The target is a winged helix-turn-helix transcriptional regulator from Mesorhizobium.

Target sequence: MNPEKPSIHAPSAELLAAMANEKRLLALMILADGEISVSDLAPRLGLSNSALSQHLGMMRESGLVTRRQERHKAYYSCTDLALKVLELLDWLVERKTLPGRDHHP

Starting nanobody, numbered sequentially along the chain: QVKLEESGGGLVQAGGSLRLSCAASGSTISDYAMGWFRQAPGKEREFVADISPDGGRTYYADSVKGRFTIYRDNYKNTVYLQMNSLKPEDTAVYYCNALDVDTDEHYWGQGTQVTVSS

Every structure and outcome here is a computational prediction, with no assay behind it.

## Trial 1: D102N + T103S

D102N + T103S likely leaves complex formation about the same. Both positions lie in the binder's CDR3 loop. N102 keeps the backbone-to-backbone hydrogen bond with target A74, which needs no particular side chain. T103 rests against target H72 and bonds to Q69 through its backbone, whereas S103 makes backbone bonds to R67 and H72. The exchange appears roughly even, and the starting design remains the parent.

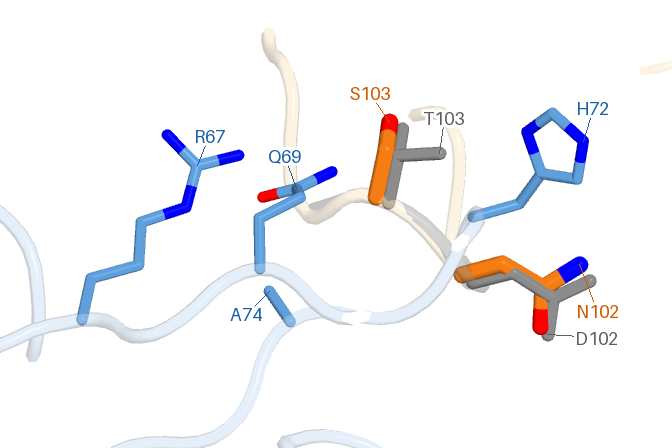
D102N + T103S near target R67, Q69, H72 and A74, with old side chains in gray, new ones in orange and target residues in blue. Only one of the repeated predictions is pictured each time, with dashes for its possible hydrogen bonds; the discussion ignores those that don't recur across predictions.

## Trial 2: D102N + D104G

When introduced into this binder, D102N + D104G is predicted to impair binding. The variant cannot be placed reliably on the target, so its contacts are unknown. In the parent, CDR3 residue D104 lies against target V38 and Y76 and hydrogen-bonds to S53 and Y76. Glycine has no side chain to do this. Since D102N was tolerated in trial 1, D104G is the likelier cause.

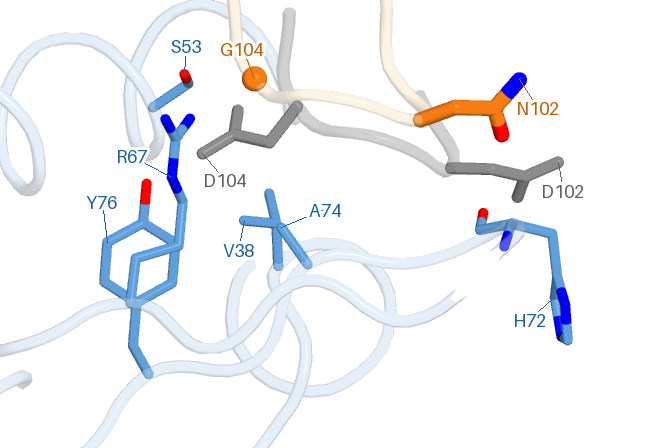
D102N + D104G with target V38, S53, R67, H72, A74 and Y76.

## Trial 3: D50T + L99I

Introducing D50T + L99I is expected to lower binding sharply, and no dependable pose emerges. The parent's D50, in CDR2, hydrogen-bonds to target S48 and S50, including the latter's backbone. Its L99, in CDR3, lies across target N49, S50 and S53. Threonine lacks the carboxylate that suits those serine hydroxyls, while isoleucine branches closer to the backbone than leucine and may fit less well. Either could be responsible.

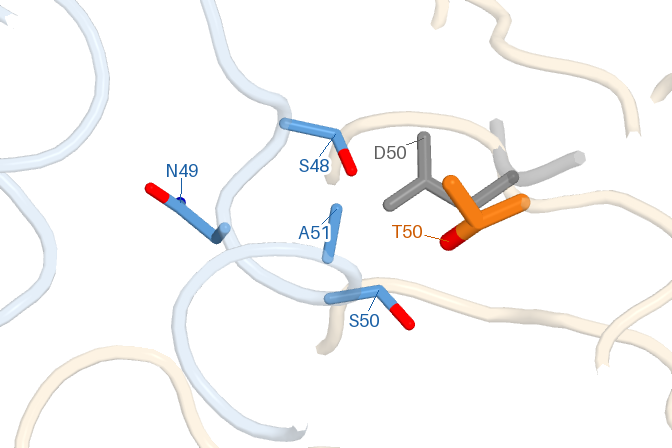
D50T beside target S48, N49, S50 and A51.

## Trial 4: L99I + H106E

The predicted binding verdict for L99I + H106E is much worse, again without a trustworthy pose. The parent's H106, in CDR3, touches and hydrogen-bonds to target S53. Glutamate removes its ring and adds negative charge to an already acidic loop. L99I is common to this loss and the previous one, which casts suspicion on it without clearing either partner.

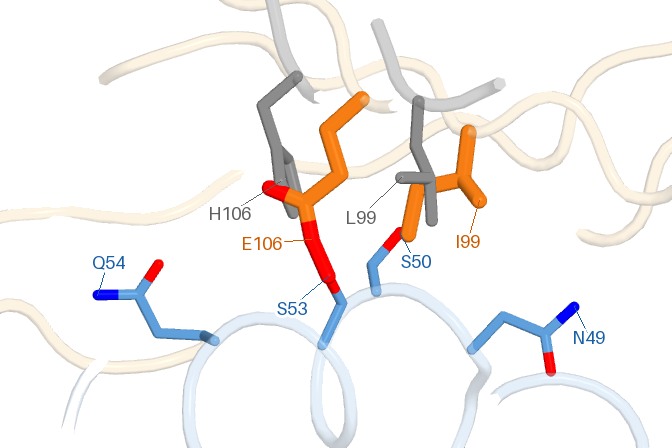
L99I + H106E with target N49, S50, S53 and Q54.

## Trial 5: Y59K + L99H

Y59K + L99H likely favors complex formation by a large margin. H99 stays against target N49 and S50, gives up leucine's contact with S53 and adds a hydrogen bond to S50. A ring with polar atoms plausibly suits this polar stretch of helix. In CDR2, Y59 touches target L47 and S48, while K59 touches only S48.

Elsewhere in the binder, V101 gains contact with target S39, D50 loses its bonds to target S50, and H106 lies less snugly against S53. The contacts alone do not explain so large a gain, and neither edit can claim it alone. This variant becomes the parent.

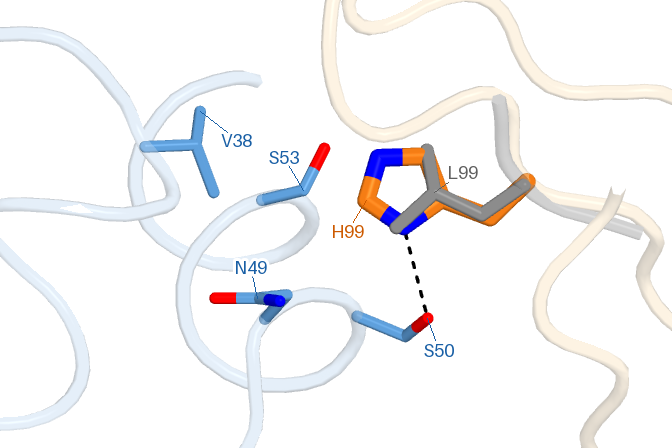
L99H with target V38, N49, S50 and S53.

## Trial 6: H99S + V101T

In the new parent, H99S + V101T is predicted to impair binding severely. S99 only grazes target S50, where histidine provided both close contact and a hydrogen bond. T101 only brushes N49, where valine sat against S39 and N49. Binder D50 regains a bond to target S50, apparently too little compensation. Polarity alone seems insufficient here: the side chains probably must also fill the space against the helix.

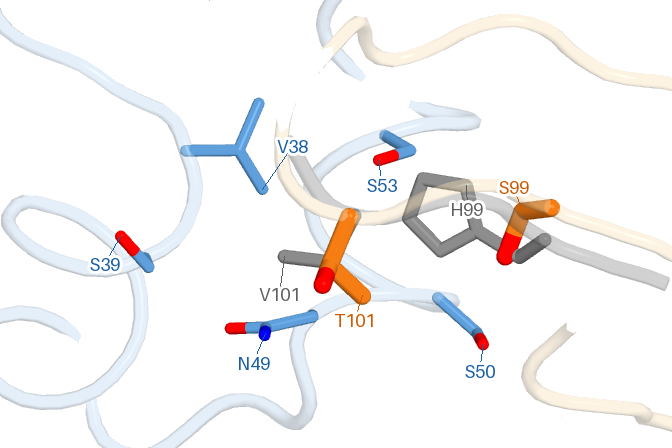
H99S + V101T with target V38, S39, N49, S50 and S53.

## Trial 7: D50V + D104Y

Introducing D50V + D104Y is expected to lower binding greatly, leaving the pose uncertain. Valine cannot reproduce the side-chain hydrogen bond from binder D50 to target S48. The parent's D104 bonds to target S53 and Y76, and through its backbone to R67. Tyrosine may be too bulky for that site, but the two effects cannot be separated.

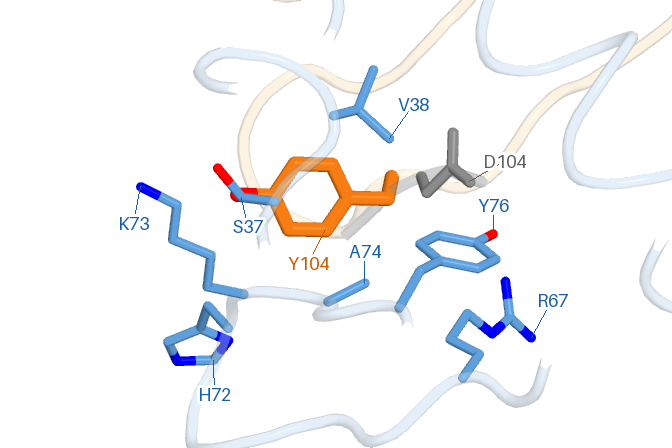
D104Y laid onto the parent's pose, with target S37, V38, R67, H72, K73, A74 and Y76.

## Trial 8: H99G + T103S

For H99G + T103S, the computed binding verdict is much worse, with no reliable placement. Glycine removes the ring that meets target N49 and S50 and may loosen CDR3. Serine trims the threonine that touches target H72. Because T103S was tolerated in trial 1, albeit in a different parent, suspicion falls mainly on H99G.

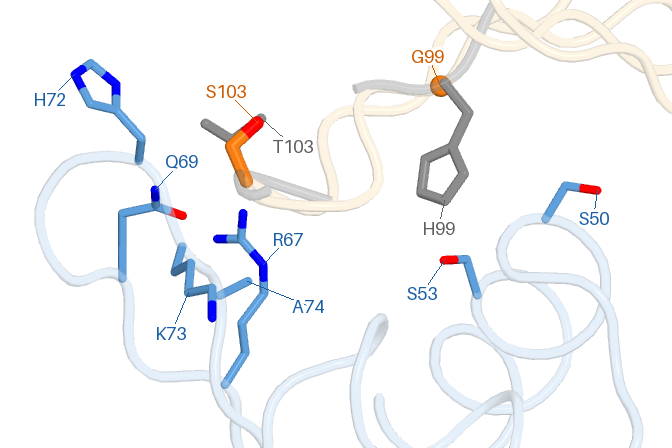
H99G + T103S with target S50, S53, R67, Q69, H72, K73 and A74.

## Trial 9: T103W + D104K

T103W + D104K likely disfavors complex formation strongly, and the pose is unresolved. Tryptophan puts a large ring system where a small threonine meets target H72. Lysine reverses the charge at binder position 104, near the positive target R67, and cannot accept hydrogen bonds from S53 and Y76 as aspartate can. Crowding and repulsion are both plausible.

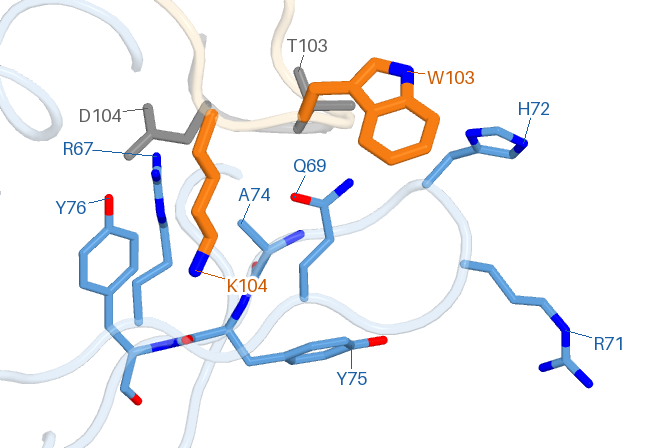
T103W + D104K laid onto the parent's pose, with target R67, Q69, R71, H72, A74, Y75 and Y76.

## Trial 10: D102L + D104N

When introduced into the parent, D102L + D104N is predicted to impair binding badly, with no credible pose. Leucine could in principle keep the backbone bond from position 102 to target A74, though it may alter the loop's shape. Asparagine nearly matches D104 in size but is neutral. The loss hints that charge matters near target S53, R67 and Y76, although D102L may contribute.

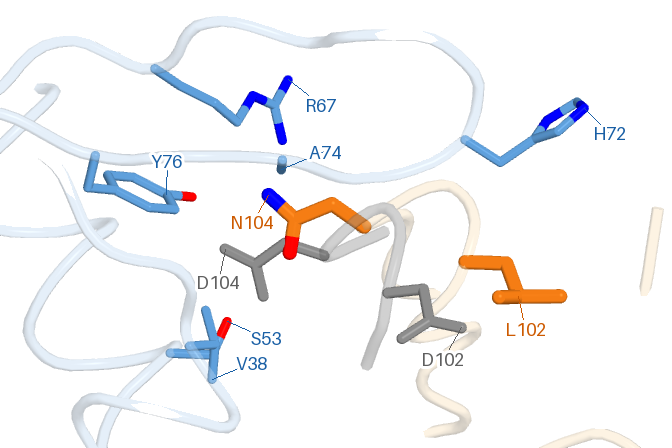
D102L + D104N laid onto the parent's pose, with target V38, S53, R67, H72, A74 and Y76.

## Trial 11: D50Y + H99L

Introducing D50Y + H99L should, by prediction, lower binding steeply, and the variant finds no settled pose. Leucine gives up histidine's hydrogen bond to target S50, but it was compatible with a defined complex in the starting design. That points toward D50Y, which replaces the compact partner of target S48 with a large ring.

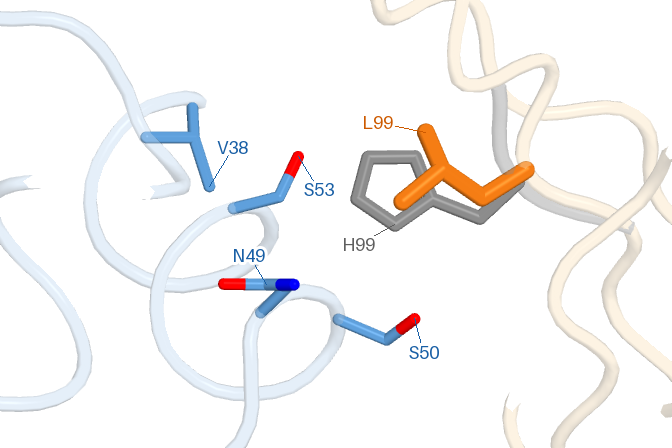
H99L laid onto the parent's pose, with target V38, N49, S50 and S53.

## Trial 12: V101H + D104T

With V101H + D104T, the modelled binding verdict is far worse, and the new contacts cannot be read with confidence. Histidine may be too large where V101 meets target S39 and N49. Threonine retains some hydrogen-bonding ability at 104 but lacks aspartate's charge and reach toward target S53 and Y76. Every replacement of D104 so far has accompanied a loss, always alongside another edit.

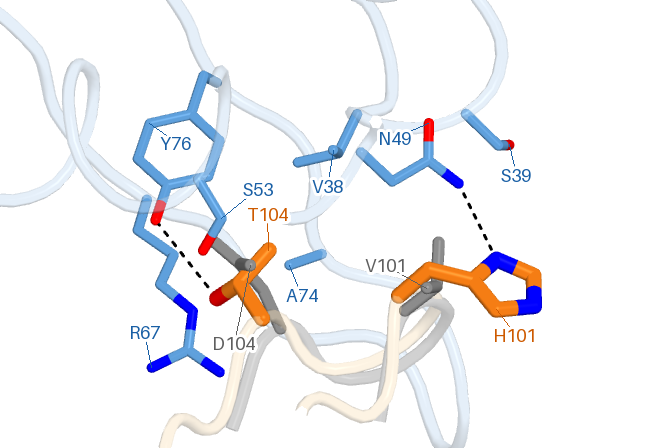
V101H + D104T with target V38, S39, N49, S53, R67, A74 and Y76.

## Trial 13: H99F + D102W

H99F + D102W likely disfavors complex formation, though the pose stays defined. F99 covers target N49, S50 and S53 but cannot make histidine's hydrogen bond. W102 trades the backbone bond with target A74 for one to Q69 and leans against H72.

Other binder residues shift too. T103 gains a backbone bond to target R67, while H106 and framework W108 reach S50 and Q54, respectively. However, V101 loses target S39 and N49, and framework F37 loses S50. The cost may come from the missing polar group at 99 or from tryptophan displacing the loop.

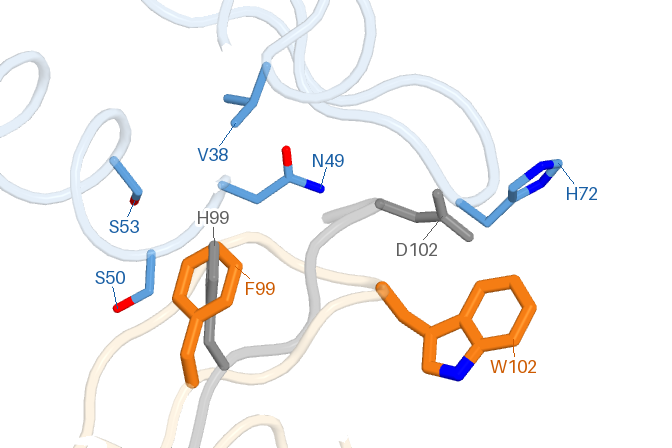
H99F + D102W with target V38, N49, S50, S53 and H72.

## Trial 14: D50W + T103S

In this binder, D50W + T103S is predicted to impair binding heavily, and no convincing pose results. T103S slightly shrinks the side chain beside target H72, a change tolerated in trial 1. D50W is the stronger suspect, since it removes the carboxylate bonded to target S48 and demands far more room.

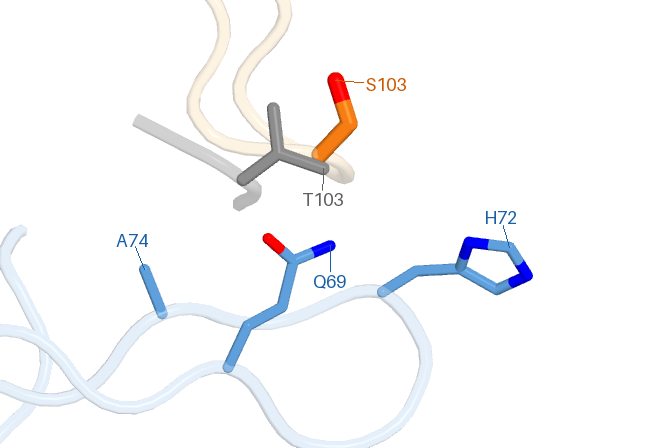
T103S laid onto the parent's pose, with target Q69, H72 and A74.

## Trial 15: H99G + H106E

Introducing H99G + H106E is expected to lower binding drastically, with the placement again in doubt. It removes the histidines that hydrogen-bond to target S50 and S53, probably leaving that helix face poorly covered. Each edit has appeared in an earlier loss, but neither has been tested alone.

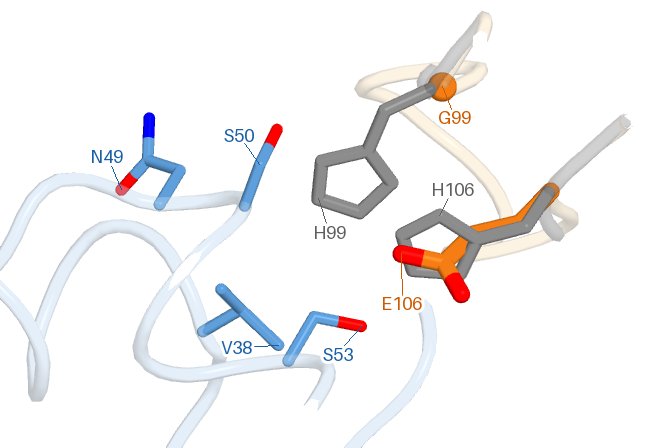
H99G + H106E laid onto the parent's pose, with target V38, N49, S50 and S53.

## Trial 16: H99Y + T103N

The predicted binding verdict for H99Y + T103N is improved. Y99 spans target N49, S50 and S53, extending histidine's coverage without keeping its hydrogen bond, so that bond appears dispensable. N103 gives up threonine's contact with target H72 and only skims R67, Q69 and R71.

Binder D102 now meets H72 and exchanges its backbone bond with A74 for bonds to Q69 and the K73 backbone. Binder F37 loses target S50, and V101 loses S39 but, unlike in trial 13, keeps N49. The gain could reflect the broader ring, the resettled loop or both. Both edits are kept.

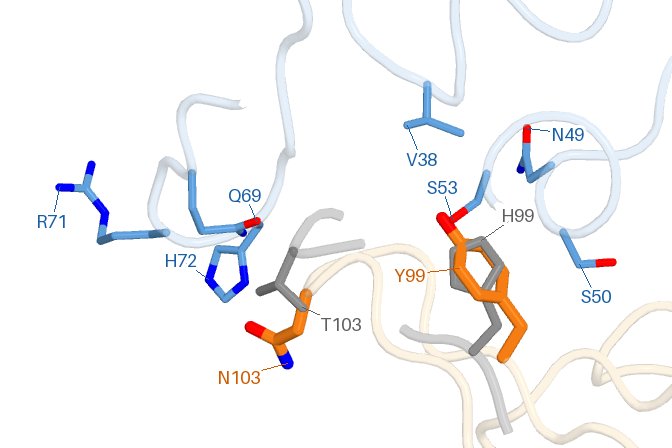
H99Y + T103N with target V38, N49, S50, S53, Q69, R71 and H72.

## The resulting design

The trial 16 variant is the best overall. It carries Y59K + L99Y + T103N relative to the start, has a confidently modelled interface and is predicted to bind far better.

Final sequence: QVKLEESGGGLVQAGGSLRLSCAASGSTISDYAMGWFRQAPGKEREFVADISPDGGRTKYADSVKGRFTIYRDNYKNTVYLQMNSLKPEDTAVYYCNAYDVDNDEHYWGQGTQVTVSS

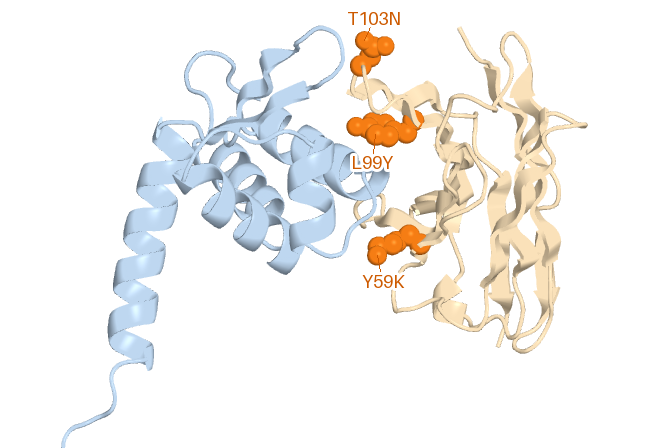
The whole final complex, with the target in pale blue, the binder in pale orange and side chains that differ from the start as orange spheres.

## What this target wants

The predictions favor a binder that covers the polar helix face at target N49, S50 and S53. At binder position 99, a ring with a polar group does best: tyrosine or histidine. Leucine supports a defined complex, as does phenylalanine, though the latter came with a loss. Variants with glycine, serine or isoleucine fare much worse. V101 and H106 complete this coverage and are best retained.

The predictions also favor compact, acidic side chains at binder positions 50 and 104. In the final model, D50 hydrogen-bonds to target S48 and S50, while D104 bonds to S53 and Y76 and forms a salt bridge with R67. Every variant replacing either aspartate does worse, whether the substitute is small, hydrophobic, aromatic, neutral or positive. All edits came in pairs, so these preferences remain inferences.

Binder positions 102 and 103 meet the target's R67 to A74 segment largely through backbone bonds. They accept small polar residues, whereas leucine at 102 and tryptophan at either position appear only in losses. Lysine at 59, against target L47 and S48, belongs to the favored combination.

The framework supplies the rest: binder E44 pairs with target R24 and touches M58, F37 and W108 meet Q54, and F47 meets A51. These positions were never varied, so the models support keeping them without showing that they are optimal.